User: What is the target, and where does the binder sit on it?

Advisor: The target is AGAP010889-PA, from mosquitoes of the Anopheles gambiae species complex, and the sequence may cover just one domain. The binder is a nanobody, modelled against a mostly helical site with a short adjoining loop. All structures and outcomes here come from computer prediction, with nothing measured at the bench.

User: The target sequence is: MNMGVTQYKPYEVVKKPVENKIIYCVNKTPYRNTEYLMTIFDLKDVFFPYISLEVCRRVLNALDINLFIGNSLQYQALQEAGRTNVDKMPMIQVTDVMTYMPQLQYMIRSSNLNQESQANKRARIS

The starting nanobody is: DVQLVESGGGLVQPGGSLRLSCAASESLESLGSLAWYRQGPGEQRELVAVIGTEGATFYADSVKGRFTISRDNAKNMVYLLMSNLRPEDTAVYYCNRLLGGPWGQGTQVTVSS

Backbone model:
Amino acid sequence: MNMGVTQYKPYEVVKKPVENKIIYCVNKTPYRNTEYLMTIFDLKDVFFPYISLEVCRRVLNALDINLFIGNSLQYQALQEAGRTNVDKMPMIQVTDVMTYMPQLQYMIRSSNLNQESQANKRARIS
Amino acid sequence: DVQLVESGGGLVQPGGSLRLSCAASESLESLGSLAWYRQGPGEQRELVAVIGTEGATFYADSVKGRFTISRDNAKNMVYLLMSNLRPEDTAVYYCNRLLGGPWGQGTQVTVSS
């Protein structure tokens, strides 16, 4: 079988470079390789491991980013590719991750910096 | 092009409350997510709160539980209700699109005993 735009399976997982990291992505539309999704767990785990998934969801929602609940075949493909925490995990378009990464970093840095600053203030103020 | 005009600042004692307003020259729905920022004396501008078009919110940890961002799309207004104010909340407050520009004049909030 040739690798290319023709898919014999409805869903495939591919490794894509996203912001200098390799991300496991599944196609959004069956038999098409034009749009890709990744789980928000992988987004958080790879790029923002110091925040909770809850914070990650809140940031994504505040940015009006569409999240997708995949079907069982997409999650099965991700599980077979070795991804964890995939069952019913919301997914995000890879193009949205690339487009909004600066906003994500800015908002999450504000949360992380404030958490670090508050801890430092408590230690110094006593 | 897009104008966002801040108002409602003032002098307040610690523990007090203020509501800031931001009037948009265009429909808020066309502007997407909107945010309040602040810049204290000698500090860099920092994000305070964000609100999406459907009302989802995000707060900087320094203000979570004390500040509330809201939007009224019918009135083209964004608000920041600030409660239990502290001297470290002293800053010029700005409204803008997230990572947008240019900046307006802002509105000064001074918390002093």

Which residues form the site?

Advisor: The target contributes two helical stretches, V55 to L63 and P102 to Q115, and the loop residues D64, I65 and N66. Numbering runs sequentially along each chain, without an antibody scheme. Every change is made in the nanobody and compared with the running best, initially the starting design.

User: What does F58Y in CDR2 do?

Advisor: The binder's F58 rests against the target's V59 and M107. With tyrosine, the design is predicted to bind much more weakly. The model cannot place it reliably, so its contacts are unknown. The added hydroxyl may be costly to bury against these nonpolar side chains.

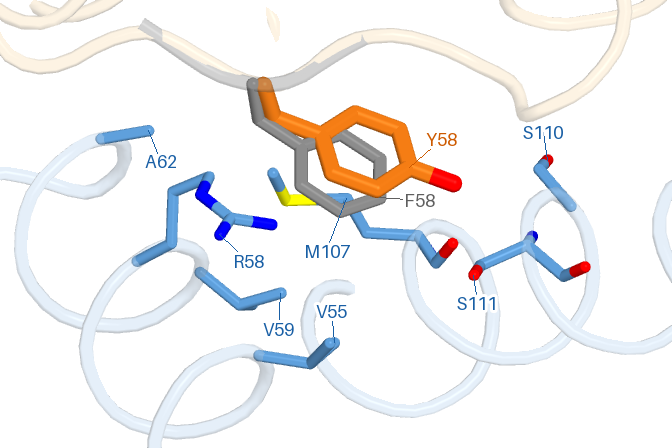
F58Y overlaid on the earlier pose near target V59 and M107, with the old side chain gray, the new one orange and target residues blue. Here and below, any dashes link polar atoms that lie close in one sampled model; only those that persist from model to model count as bonds in the text.

User: What about A56S, also in CDR2?

Advisor: The binder's A56 touches the target's N61. Computed binding goes down with serine, and the binding geometry becomes uncertain. A hydroxyl beside an asparagine could form a hydrogen bond, but only at a suitable distance and angle. The alanine contact alone does not explain the loss.

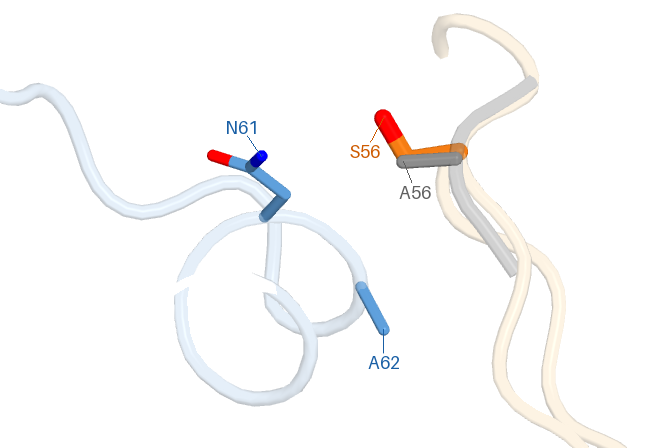
A56S beside target N61 and A62.

User: How does F58M compare with the running best?

Advisor: This replaces the ring lying on the target's V59 and M107. The design is far less likely to bind, by the model, and has no dependable pose. Methionine is nonpolar but flexible and narrow, which suggests that this patch needs the flat shape of phenylalanine as well as its hydrophobicity.

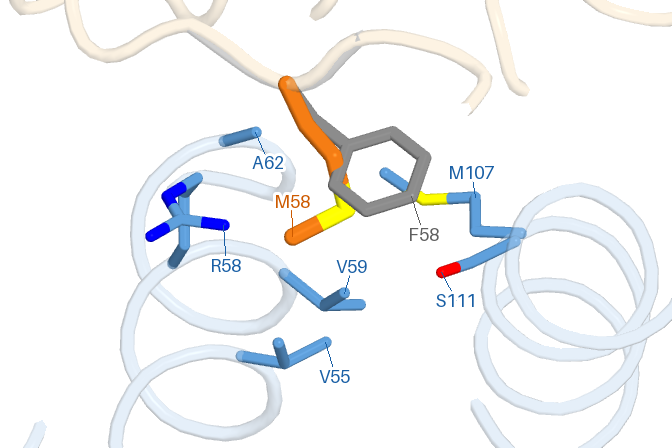
F58M overlaid on the earlier pose, near target V59, A62 and M107.

User: What happens with T53G?

Advisor: The binder's T53, in CDR2, lies against the target's D64 and hydrogen bonds to it through both backbone and side chain. Computed binding stays about level, and the running best keeps threonine. Glycine retains only the backbone hydrogen bond, so the side chain's contacts seem to add little.

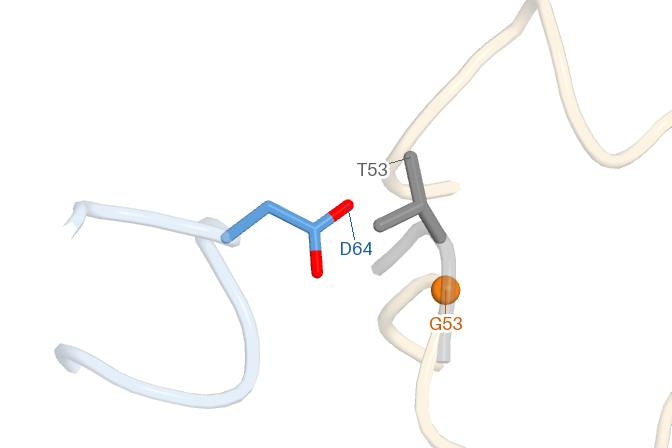
T53G next to target D64.

User: And L99K, in CDR3?

Advisor: The binder's L99 leans on the target's Q103 and Y106. Lysine is predicted to destabilize the complex greatly, and no trustworthy arrangement emerges. It probably gives up leucine's branched nonpolar surface against the tyrosine while adding a charge that neither neighbour can balance.

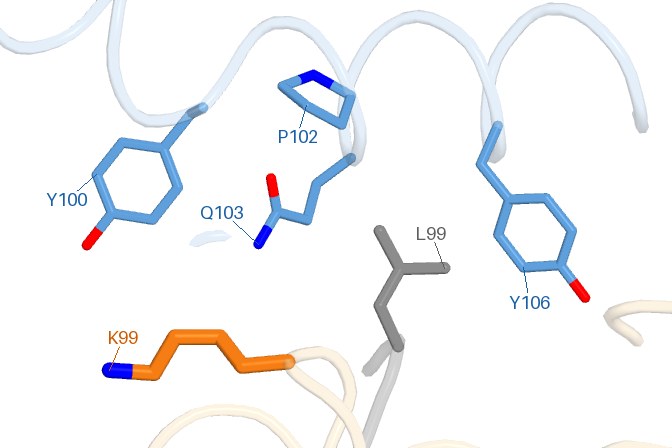
L99K overlaid on the earlier pose, near target P102, Q103 and Y106.

User: What does T57I do?

Advisor: The binder's T57, in CDR2, only grazes the target's R58 and A62. Computed binding drops sharply with isoleucine, and the model is unsure where the nanobody sits. Such faint contacts do not account for this. Threonine may help hold the shape of CDR2, though that is a guess.

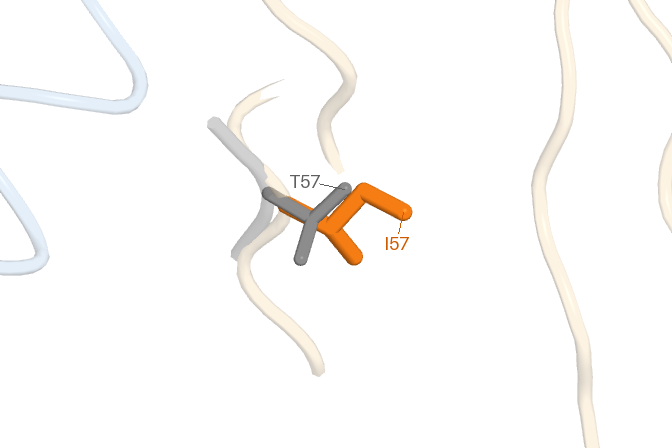
T57I, with no target residue near enough to be drawn.

User: How does S33D in CDR1 fare?

Advisor: The binder's S33 hydrogen bonds to the target's A62 backbone and to D64. The aspartate design is predicted to bind far more weakly, with no reliable pose. Aspartate normally cannot donate a hydrogen bond as serine does, and its negative charge would probably be repelled by D64.

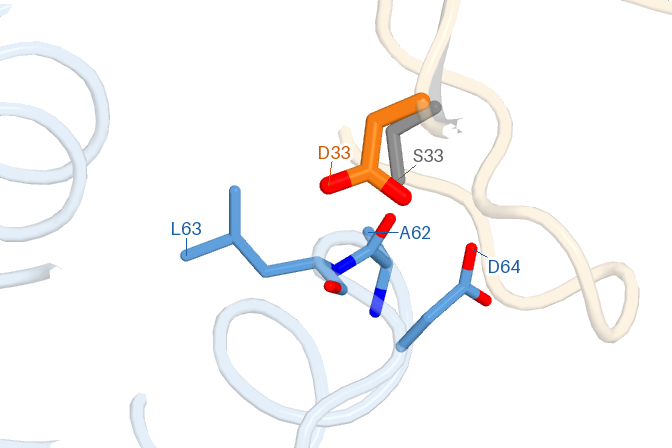
S33D overlaid on the earlier pose, beside target A62, L63 and D64.

User: What about V50I?

Advisor: The binder's V50, in CDR2, nestles against the target's A62 and M107. Isoleucine makes the design much less likely to bind, by the model, and leaves its placement unresolved. The chemistry is nearly unchanged, so size is the likely cause: there may be no room for one more carbon.

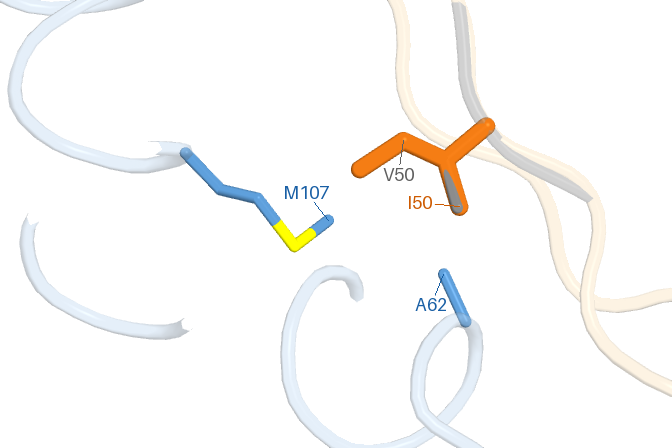
V50I overlaid on the earlier pose, by target A62 and M107.

User: What does E54R do?

Advisor: The binder's E54, in CDR2, just brushes the target's D64. With arginine, the design is predicted to bind more tightly and becomes the running best. R54 now lies against D64, while the binder's V50 loses its contact with the target's A62. Replacing a negative charge with a positive one near an aspartate probably helps, although no salt bridge is evident.

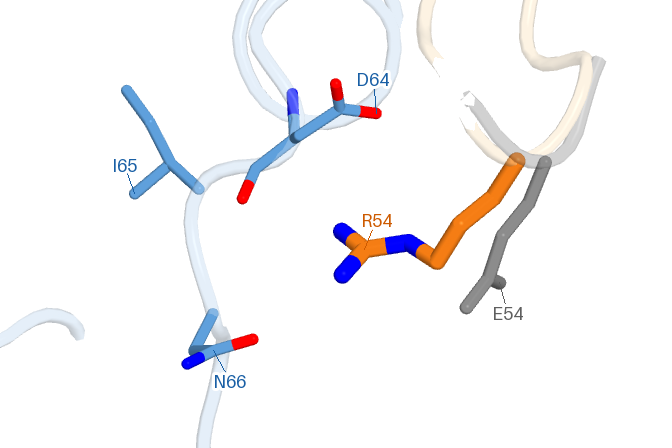
E54R beside target D64, I65 and N66.

User: With that carried forward, what about R54P?

Advisor: The binder's R54 rests on the target's D64. Proline is predicted to destabilize the complex severely, and the model finds no convincing way to seat the nanobody. The positive charge is gone, and proline's rigid ring may also distort the turn that holds the binder's T53 backbone toward D64.

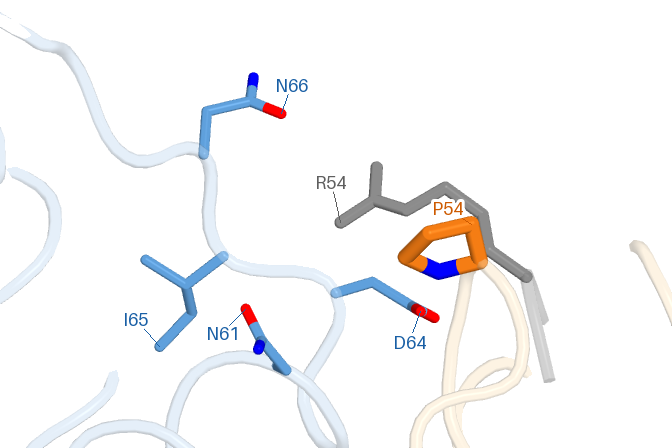
R54P overlaid on the earlier pose, near target N61, D64, I65 and N66.

User: And F58H?

Advisor: In the running best, the binder's F58 contacts the target's V59, M107 and S111. Computed binding falls steeply with histidine, whose contacts cannot be read reliably. Its ring is flat but smaller and more polar. Together with tyrosine and methionine, this points to a need for a ring that is wholly nonpolar.

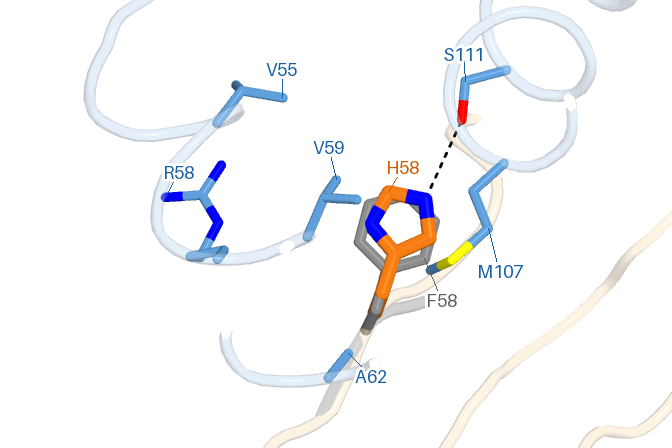
F58H among target V55, R58, V59, A62, M107 and S111.

User: What happens with S33W?

Advisor: In the running best, the binder's S33 hydrogen bonds to the target's A62 backbone. With tryptophan, the design is far less likely to bind, by the model, and its orientation is uncertain. The large ring probably crowds a spot where the chains come close. Like aspartate, it also removes the small hydroxyl donor.

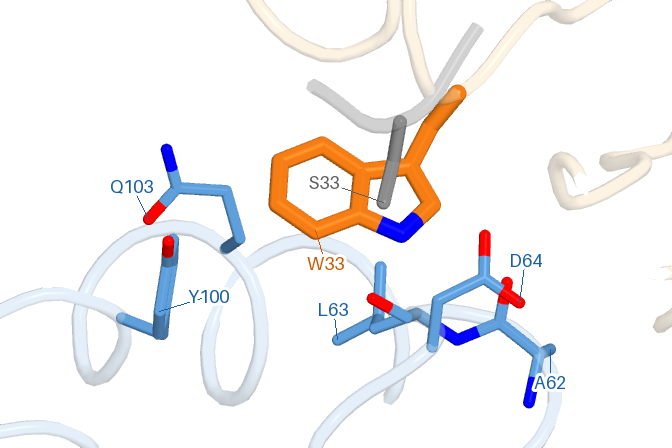
S33W near target A62, L63, D64 and Q103.

User: How about I51P?

Advisor: The binder's I51, in CDR2, has only a glancing contact with the target's A62. Proline is predicted to make binding much weaker, and no firm pose results. The lost contact seems too small to be responsible. More likely, proline, which lacks a backbone NH, disrupts the strand that positions the binder's V50 and T53.

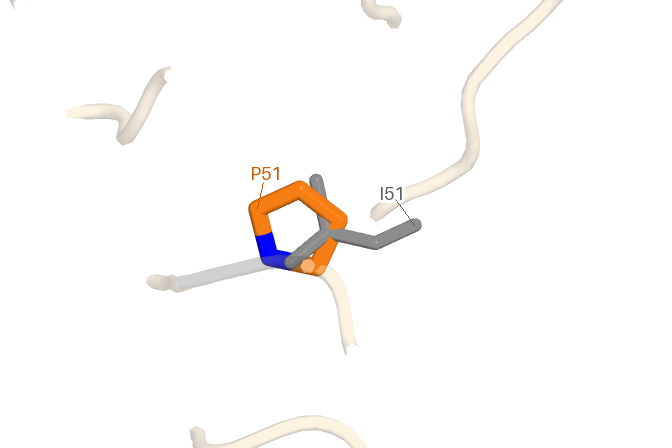
I51P overlaid on the earlier pose, with no target residue within drawing range.

User: What does L98G in CDR3 do?

Advisor: The binder's L98 sits among the target's L63, Q103, Y106 and M107. Computed binding goes down a long way with glycine. G98 makes a backbone hydrogen bond to Q103, but the side chain's packing is gone, and the binder's L99 loses the target's P102 and Y106.

Elsewhere, the binder's S33 gains contact with the target's L63, V50 regains the target's A62, and the binder's G52 forms a backbone hydrogen bond with A62. These gains apparently cannot make up for emptying a largely nonpolar pocket and loosening CDR3.

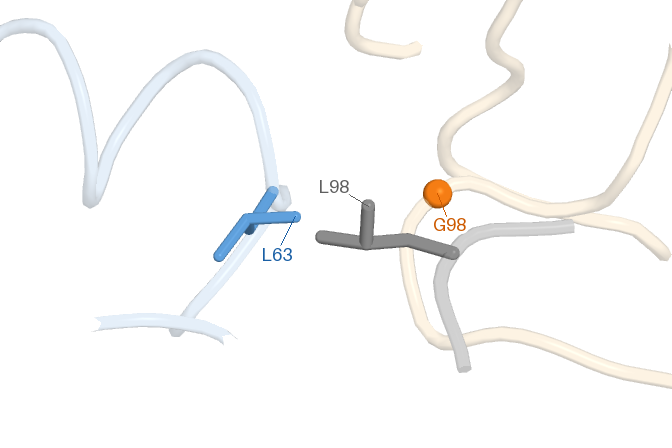
L98G near target L63, with the earlier binder overlaid on the new pose.

User: And L98V?

Advisor: This replaces the same leucine, touching the target's L63, Q103, Y106 and M107. Valine is predicted to stabilize the complex, and this design becomes the running best. V98 keeps L63, Q103 and M107 but no longer reaches Y106. Fewer contacts do not by themselves explain a gain. Perhaps the compact side chain fits with less strain while still filling the space that glycine leaves empty.

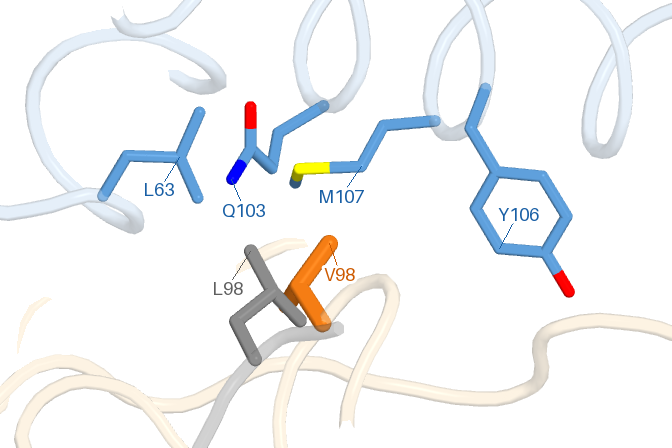
L98V among target L63, Q103, Y106 and M107.

User: With V98 in place, what does T53I do?

Advisor: The binder's T53 still touches the target's D64 and makes backbone and side-chain hydrogen bonds to it. Predicted binding is essentially unchanged, so threonine stays. Isoleucine keeps the packing and the backbone bond but loses the hydroxyl's bond, while the binder's R54 gains a hydrogen bond to the D64 backbone. As with glycine, the binder's backbone seems to supply what matters here.

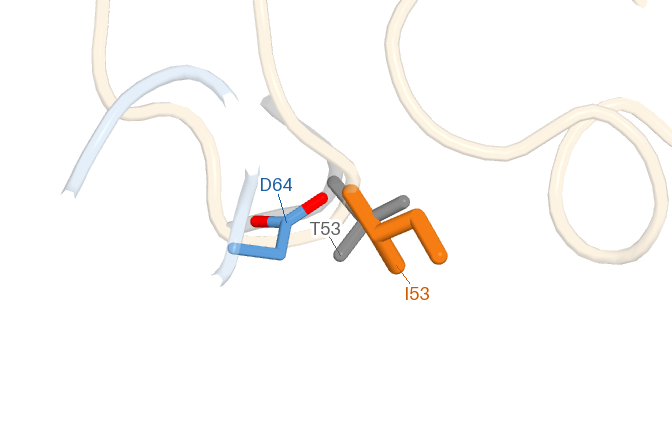
T53I beside target D64.

User: Which design is best overall?

Advisor: The one carrying E54R and L98V, which is predicted to bind much more tightly than the starting nanobody and has a confidently modelled interface.

Its sequence is: DVQLVESGGGLVQPGGSLRLSCAASESLESLGSLAWYRQGPGEQRELVAVIGTRGATFYADSVKGRFTISRDNAKNMVYLLMSNLRPEDTAVYYCNRVLGGPWGQGTQVTVSS

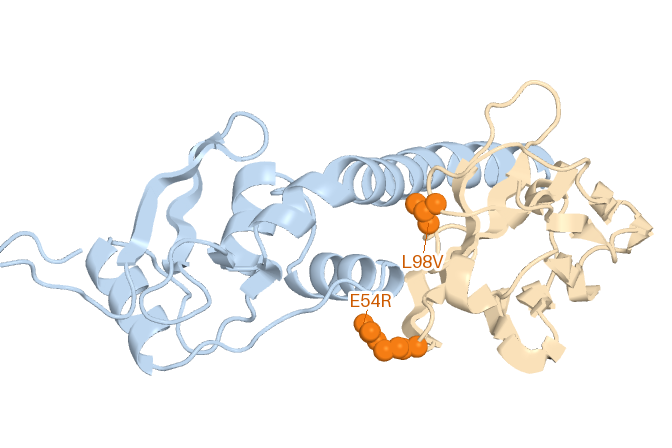
The whole final complex, with the target pale blue, the binder pale orange and the side chains that differ from the start as orange spheres.

User: What does this target want from a binder?

Advisor: The predictions favor closely fitted nonpolar side chains over the target's V59, A62, L63, Y106 and M107. On the binder, that means phenylalanine at 58, valine at 50 and 98, and leucine at 99. Framework residues Y37 and L47 also cover the target's Y106, though their importance is untested.

Around the target's A62 and D64, they favor a small hydrogen bond donor at binder position 33, backbone hydrogen bonds from 52 and 53, and arginine over glutamate at 54. Position 53 is forgiving, accepting glycine or isoleucine in place of threonine.

The predictions argue against acidic residues near the target's D64, extra bulk at binder positions 33 or 50, a polar or flexible replacement at 58, lysine at 99 and glycine at 98. They also favor keeping A56 and T57, and keeping proline out of 51 and 54, since even lightly touching residues may hold CDR2 in shape.